Q: The target is an exo-alpha-sialidase from Pseudomonadota, possibly a single domain of it: MWIESVCCGADGQVYIGAQSGTVYRGRGDQWTMIHQGDLSLPFRDMVWFKDRVYATNDYGLWEIQDGKVRPSAEPIEITNCAGNLSVADGVMLMAGAYGAALHDGQSWSRLFSIAELARQSKA

The starting design is a 93-residue minibinder: RKKRLRNYKATGSKTLREYLREIRADIKEIIAQFAEDFRDLHERVADARENGTPEEEREVKREVRAEEREVGRDMYEFKGDVSEQLQDLFREY

Modelled complex:
Amino acid sequence: MWIESVCCGADGQVYIGAQSGTVYRGRGDQWTMIHQGDLSLPFRDMVWFKDRVYATNDYGLWEIQDGKVRPSAEPIEITNCAGNLSVADGVMLMAGAYGAALHDGQSWSRLFSIAELARQSKA
Amino acid sequence: RKKRLRNYKATGSKTLREYLREIRADIKEIIAQFAEDFRDLHERVADARENGTPEEEREVKREVRAEEREVGRDMYEFKGDVSEQLQDLFREY
Repeated sequence: MWIESVCCGADGQVYIGAQSGTVYRGRGDQWTMIHQGDLSLPFRDMVWFKDRVYATNDYGLWEIQDGKVRPSAEPIEITNCAGNLSVADGVMLMAGAYGAALHDGQSWSRLFSIAELARQSKA
Repeated sequence: RKKRLRNYKATGSKTLREYLREIRADIKEIIAQFAEDFRDLHERVADARENGTPEEEREVKREVRAEEREVGRDMYEFKGDVSEQLQDLFREY
């Protein structure tokens, strides 16, 4: 098992982002594969925020809740900002190669995107 | 001439949310400044096309293309500056 990311959830579980996009959840010596990645991009960052794990790879934002791993339902304007995840003071920052977005505890909002800046050069 | 965020320090006088509100407003202003820069460059090309000789138009396009590359580099640096300052700020809270 090759580990790309790890986070400790407030549910008392540890979440591991492994090779090929696979996710394990467990504690101590009891581990379960909760997501078979099928050679997808590995999750490079994961954090616990409010009631679930948020996980990102180079191209997307995913959520883990109740042992289920699924892509986030947010629009591309948010998920395109996938990258480093940071949590402080009830706010989560997602900062990636293509932009940054904030989750204020209720909803996401985008701070900026490279696509927005690139449109200025073509106008 | 280079567009940058102010330096934000977590000194204990403001909450993270107060800093983020200020940063969001500053980002909007700087994006508007980039938009103005590109509009001015495009207007120079349009003017040269409408009012200049073919040789004059070619020269203005060359100049504008060079300036567009410089503004593009500034945009890339701005992206890095914003991301770095945001991550640093979250680290303090």

Where do they meet?

A: The binder lays two helices across the target's strands and a neighboring helix. At one end, binder L16, L20, L86 and F90 cover a patch that includes target A88, L93 and L102. The middle sits over target L111, F112 and L117, and the far end reaches target Q120, S121 and A123. All structures and outcomes here come from computation, not measurement.

Q: Taking the start as the running best, how does L20→R compare in affinity?

A: It is predicted to fall far short. Binder L20, in helix 1, rests against target L102, and with arginine there is no reliable bound pose. A long, charged side chain probably fits poorly on this nonpolar patch.

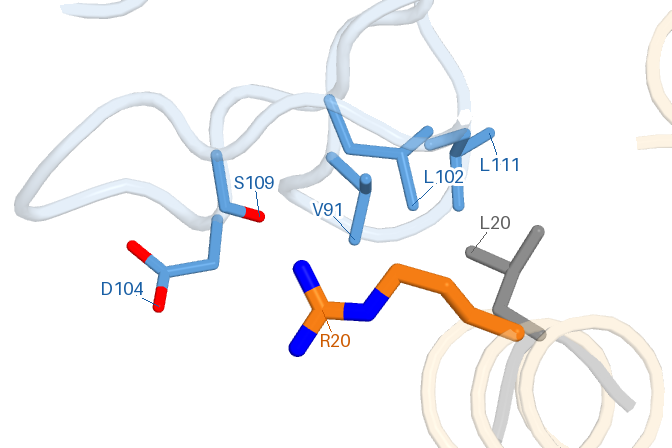
L20→R is overlaid on the earlier pose, with the old side chain in gray, the new one in orange, and target residues including V91, L102 and L111 in blue. In every panel, a dashed line is a polar contact in that particular model; the text goes by what most predictions agree on, which may be fewer bonds.

Q: Is L16→H + L86→Y better, worse or the same for binding?

A: Far worse, by prediction. Binder L16 in helix 1 touches target A88 and D89, while binder L86 in helix 2 meets target L93 and L111. The variant cannot be placed with confidence. Both leucines give way to more polar rings that may not fit, and either could be responsible.

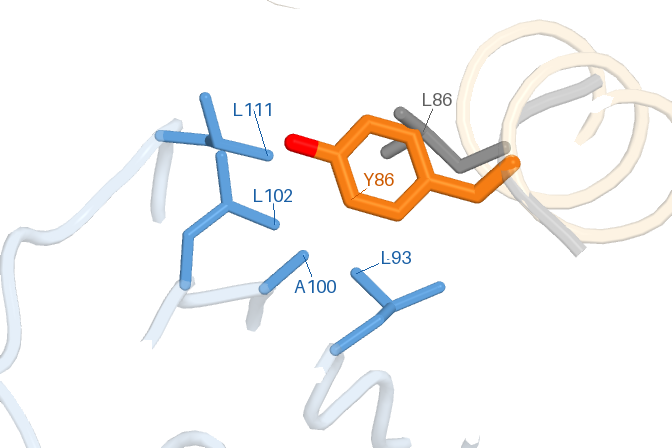
L86→Y is overlaid on the earlier pose beside target L93, A100, L102 and L111.

Q: Would V82→I + L86→Y count as affinity-maturing?

A: No, it sharply erodes predicted affinity. Binder V82 in helix 2 lies against target F112, near binder L86 on target L93 and L111, and the variant has no dependable pose. Tyrosine at 86 is common to this trial and the previous one, which suggests crowding, though neither isolates it.

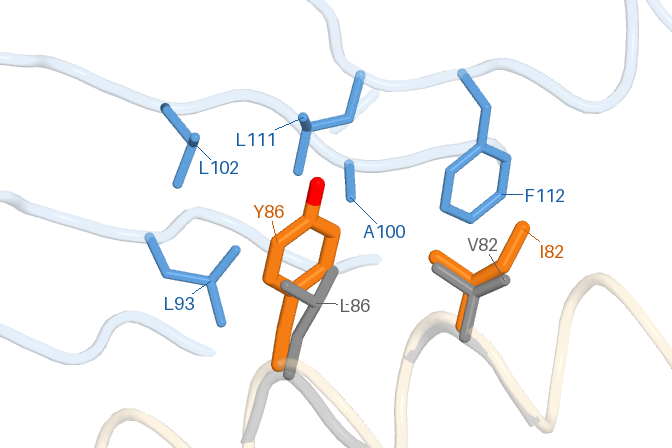
V82→I + L86→Y is overlaid on the earlier pose near target L93, L102, L111 and F112.

Q: Weaker or stronger: the binder with E68→R + M75→I?

A: Stronger, as modelled, and it becomes the running best. Both positions are in helix 2. Binder E68 has no steady contact, whereas arginine hydrogen-bonds to the backbone of target S121, and isoleucine at 75 keeps methionine's contact with target L117. Binder I27 and F34 gain packing on target L111 and L117, respectively, although some contacts drop out, including the hydrogen bond from binder H42 to target S121. Arginine's reach as a donor may help, as may a less flexible side chain at 75, but the credit cannot be divided.

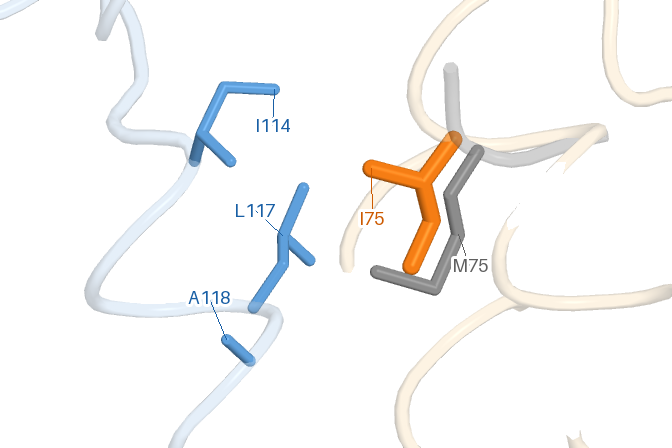
M75→I is shown with target I114, L117 and A118.

Q: On that background, how does R24→N + L86→V rate for binding?

A: Very harmful, the predictions say. Binder R24 in helix 1 hydrogen-bonds to target S109 and the backbone of target R110 while lying along target L111. Binder L86 touches target L93. The variant has no convincing placement, perhaps because one or both shorter side chains cannot reach their partners.

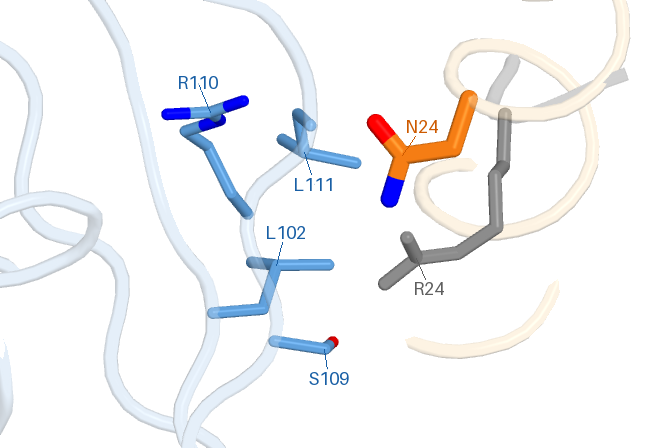
R24→N is overlaid on the earlier pose with target L102, S109, R110 and L111.

Q: Is the F90→N variant going to bind the target worse?

A: Yes, it is expected to bind far worse. Binder F90, near the end of helix 2, nestles among target S86, V87, A88, V91, M92, L93 and L102. With asparagine, no trustworthy pose emerges. A small polar amide presumably cannot replace the ring's broad nonpolar surface.

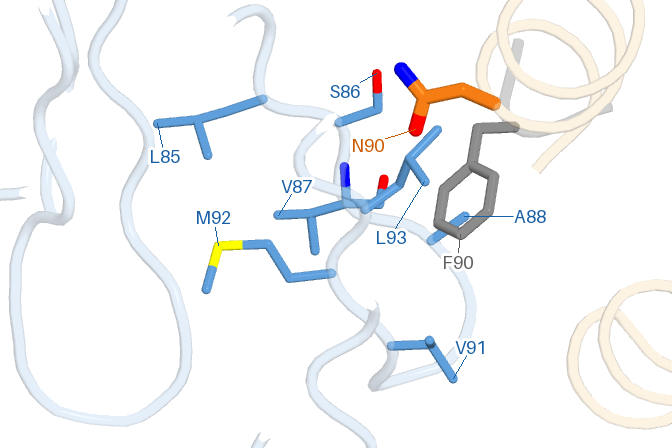
F90→N is overlaid on the earlier pose among target S86, V87, A88, V91, M92 and L93.

Q: How does T15→S + R24→E compare with the running best in affinity?

A: Its computed affinity falls far short. Binder T15 is a loop residue with no steady contact, whereas binder R24 engages target S109, R110 and L111. The variant's pose is uncertain. Glutamate reverses the charge and cannot donate arginine's hydrogen bonds, making it the likelier cause, though the pair is not separated.

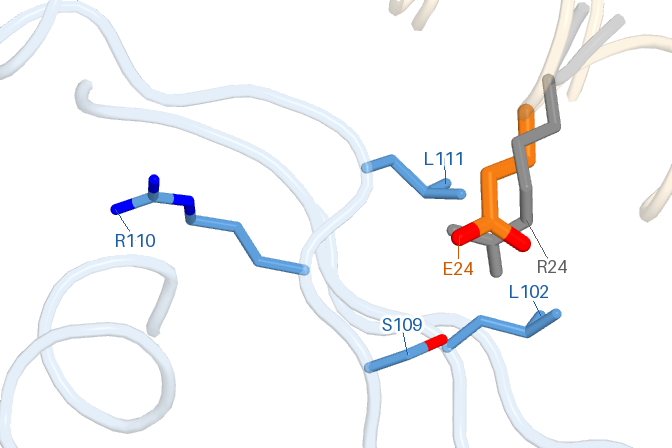
R24→E is shown with target L102, S109, R110 and L111.

Q: Is R24→L + F90→M better, worse or the same?

A: Much worse in predicted binding, with no reliable pose. Leucine cannot make the hydrogen bonds from binder R24 to target S109 and R110. Methionine is nonpolar but lacks the flat ring that binder F90 sets against target V91 and L93. Either loss could account for the result.

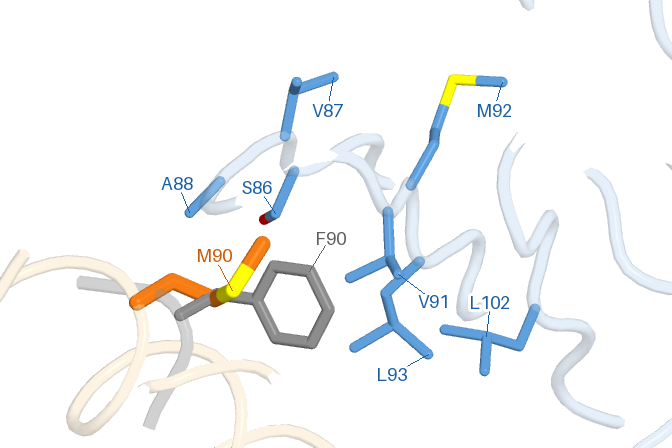
F90→M is shown among target S86, A88, V91, L93 and L102.

Q: Would I31→K be an affinity-maturing substitution?

A: Yes, it improves predicted affinity and is carried into the running best. Binder I31 in helix 1 rests on target F112 and L117. Lysine keeps both contacts and adds a salt bridge to target E116 and a hydrogen bond to the backbone of target L111. Its carbon chain appears to do isoleucine's job while its charged tip reaches polar partners. Elsewhere, binder F78 gains contact with target F112 and the backbone of binder A35 bonds to target Q120, while binder R24 loses its bond to target R110.

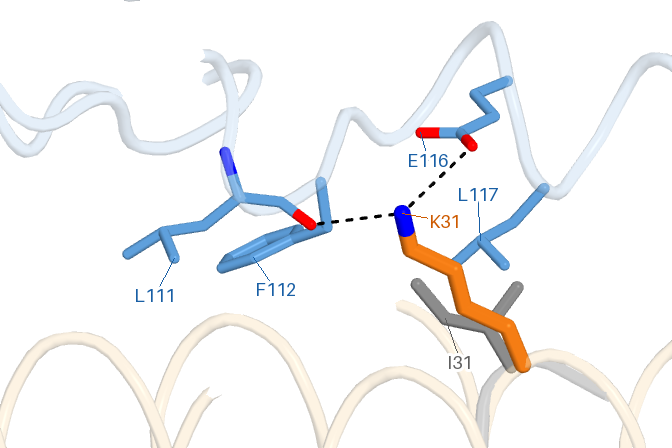
I31→K is shown with target L111, F112, E116 and L117.

Q: Weaker or stronger with K31→L + F78→A?

A: Far weaker, by prediction, and the binder cannot be placed reliably. Leucine cannot supply the salt bridge to target E116 or the hydrogen bond to target L111. Alanine removes the helix 2 ring that covers target F112 and L117. Polar anchoring and packing are removed together, so their shares are unknown.

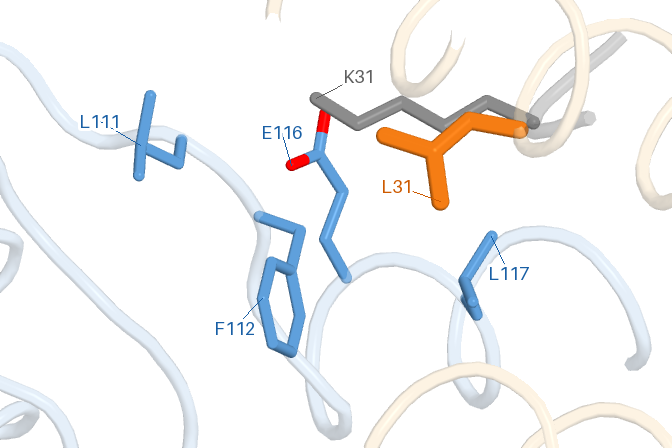
K31→L is shown with target L111, F112, E116 and L117.

Q: How does R1→N rate as a modification?

A: Neutral, most likely: predicted binding is about the same, and the running best stands. Position 1 is in a loop at the binder's N-terminus, where neither side chain makes lasting contact with the target.

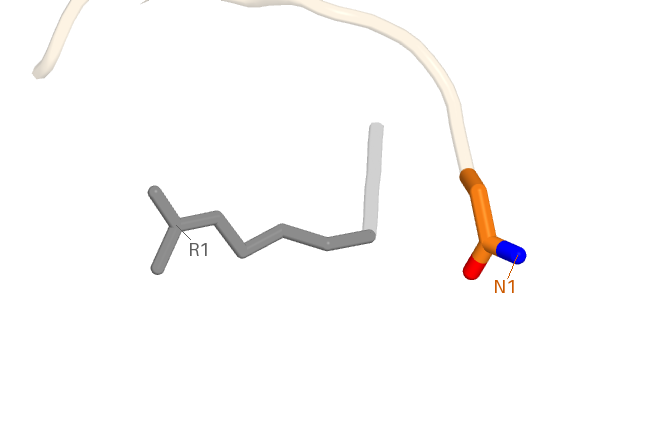
R1→N is shown with no target residue near enough to draw.

Q: Is G72→L + V82→S going to bind worse?

A: No, it is predicted to bind better, and it becomes the running best. In helix 2, binder G72 has no steady contact, and leucine only grazes target A118 and S121. Serine at 82 touches target F112, as valine does. Binder F38 gains contact with target A118, binder I75 with target I114, and binder R68 adds a hydrogen bond to target S121, while binder A35 loses its bond to target Q120. Replacing glycine may steady the helix, but the substituted residues' own contacts do not explain the gain, and neither is tested alone.

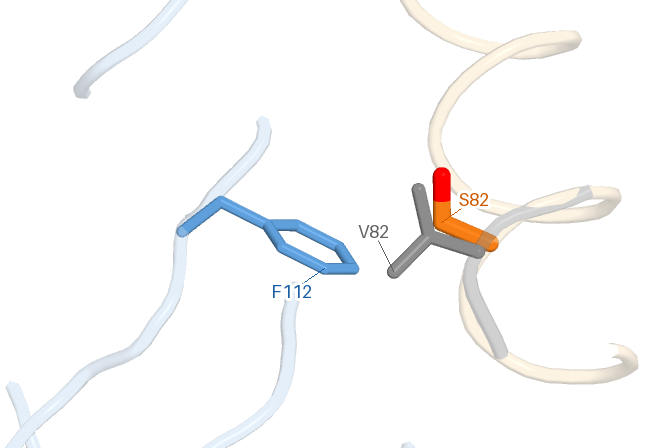
V82→S is shown beside target F112.

Q: How does L20→H + F34→L compare with that running best?

A: It falls far below it in modelled affinity. In helix 1, binder L20 meets target L102 and binder F34 meets target L117, and the variant has no clear pose. Histidine, like arginine earlier, may be too polar for position 20, but losing the ring at 34 could also matter.

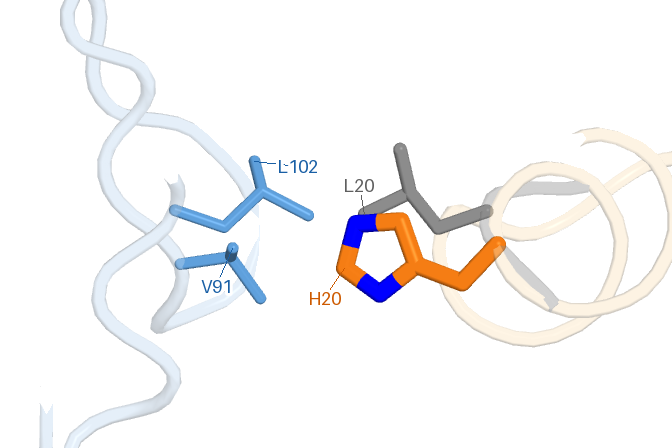
L20→H is overlaid on the earlier pose near target V91 and L102.

Q: Is F38→L + K79→V better, worse or the same?

A: About the same in predicted binding, so it is not kept. At binder position 38 in helix 1, leucine retains target A118 but gives up target Q120 and S121. At 79 in helix 2, valine loses lysine's hydrogen bond to the backbone of target A97, keeps target F112 and I114, and picks up target Y98. Among other shifts, binder S83 gains a hydrogen bond to the backbone of target G96. Gains and losses seem to cancel.

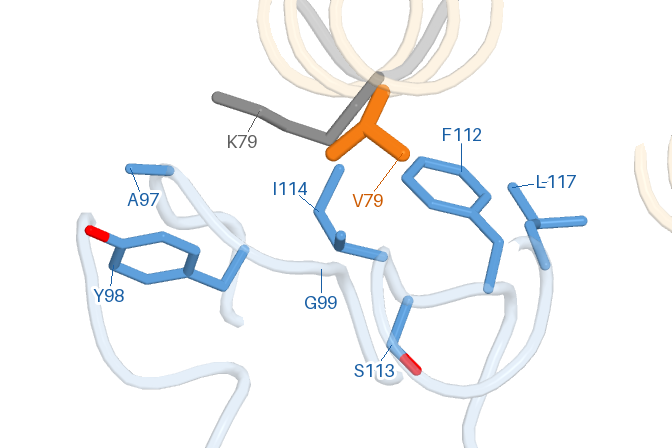
K79→V is shown with target A97, Y98, F112 and I114.

Q: Would R68→F + K79→V mature affinity?

A: No, computed affinity stays roughly flat, and the running best is unchanged. Phenylalanine leans on target S121 in place of arginine's hydrogen bonds, and valine again trades target A97 for Y98. The hydrogen bonds from binder R68 and K79 thus appear replaceable, at least in this combination.

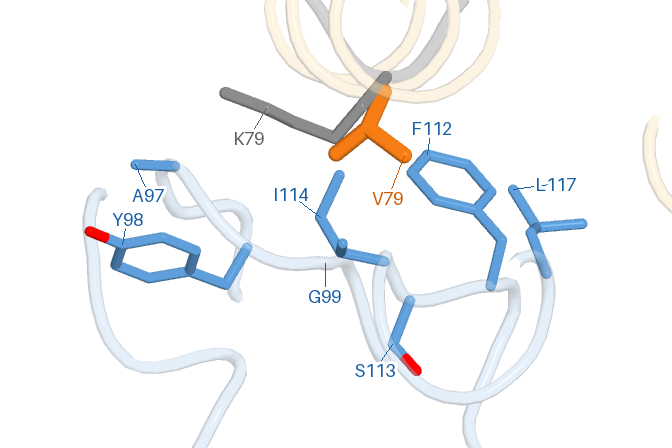
K79→V is shown near target A97, Y98, G99, F112 and I114.

Q: Weaker or stronger: the binder with I75→F?

A: Much weaker, as predicted. Binder I75 fits against target I114, L117 and A118, whereas phenylalanine keeps only target L117. Despite some new contacts elsewhere, binder K31 loses its packing on target E116 and L117, and binder F38 loses target A118. Since methionine and isoleucine are both accommodated here, the rigid ring is probably too bulky and disturbs its neighbors.

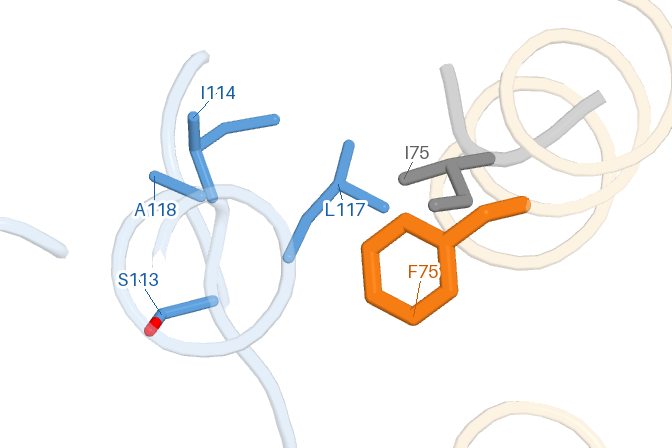
I75→F is shown with target S113, I114, L117 and A118.

Q: Which design is best overall?

A: The one carrying I31→K + E68→R + G72→L + M75→I + V82→S. It is predicted to bind far better than the start, with a confidently modelled interface.

Its sequence is: RKKRLRNYKATGSKTLREYLREIRADIKEIKAQFAEDFRDLHERVADARENGTPEEEREVKREVRAERREVLRDIYEFKGDSSEQLQDLFREY

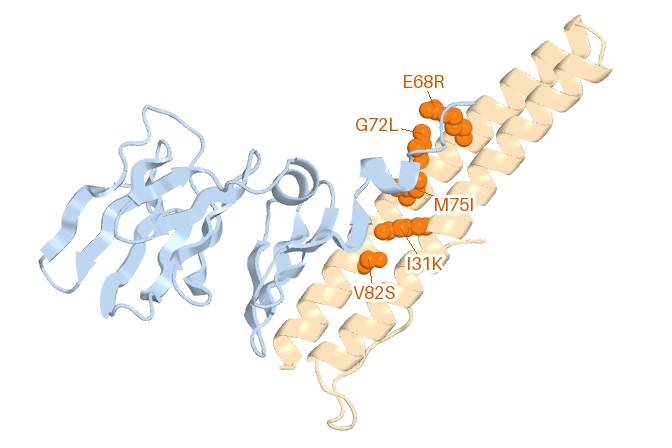
The final complex shows the target in pale blue and the binder in pale orange, with side chains that differ from the start as orange spheres.

Q: What does this target want from a binder?

A: The predictions favor nonpolar cover for the target's strands, most clearly an aromatic ring at binder position 90 and leucine at 20. Around the target's helix, they favor lysine at binder 31, which combines packing with a salt bridge to target E116, and an aliphatic side chain such as isoleucine at binder 75.

Paired substitutions also support keeping binder R24 as a long hydrogen-bond donor and binder F34, F78 and L86 for packing, though less directly. Binder R68, L72 and S82 belong to favorable pairs, while binder positions 1, 38, 68 and 79 tolerate some change.

The clearest things to avoid on the binder are arginine at 20, a small polar residue at 90 and a bulky ring at 75. Tyrosine at 86 and shorter replacements for R24 are probably unfavorable too.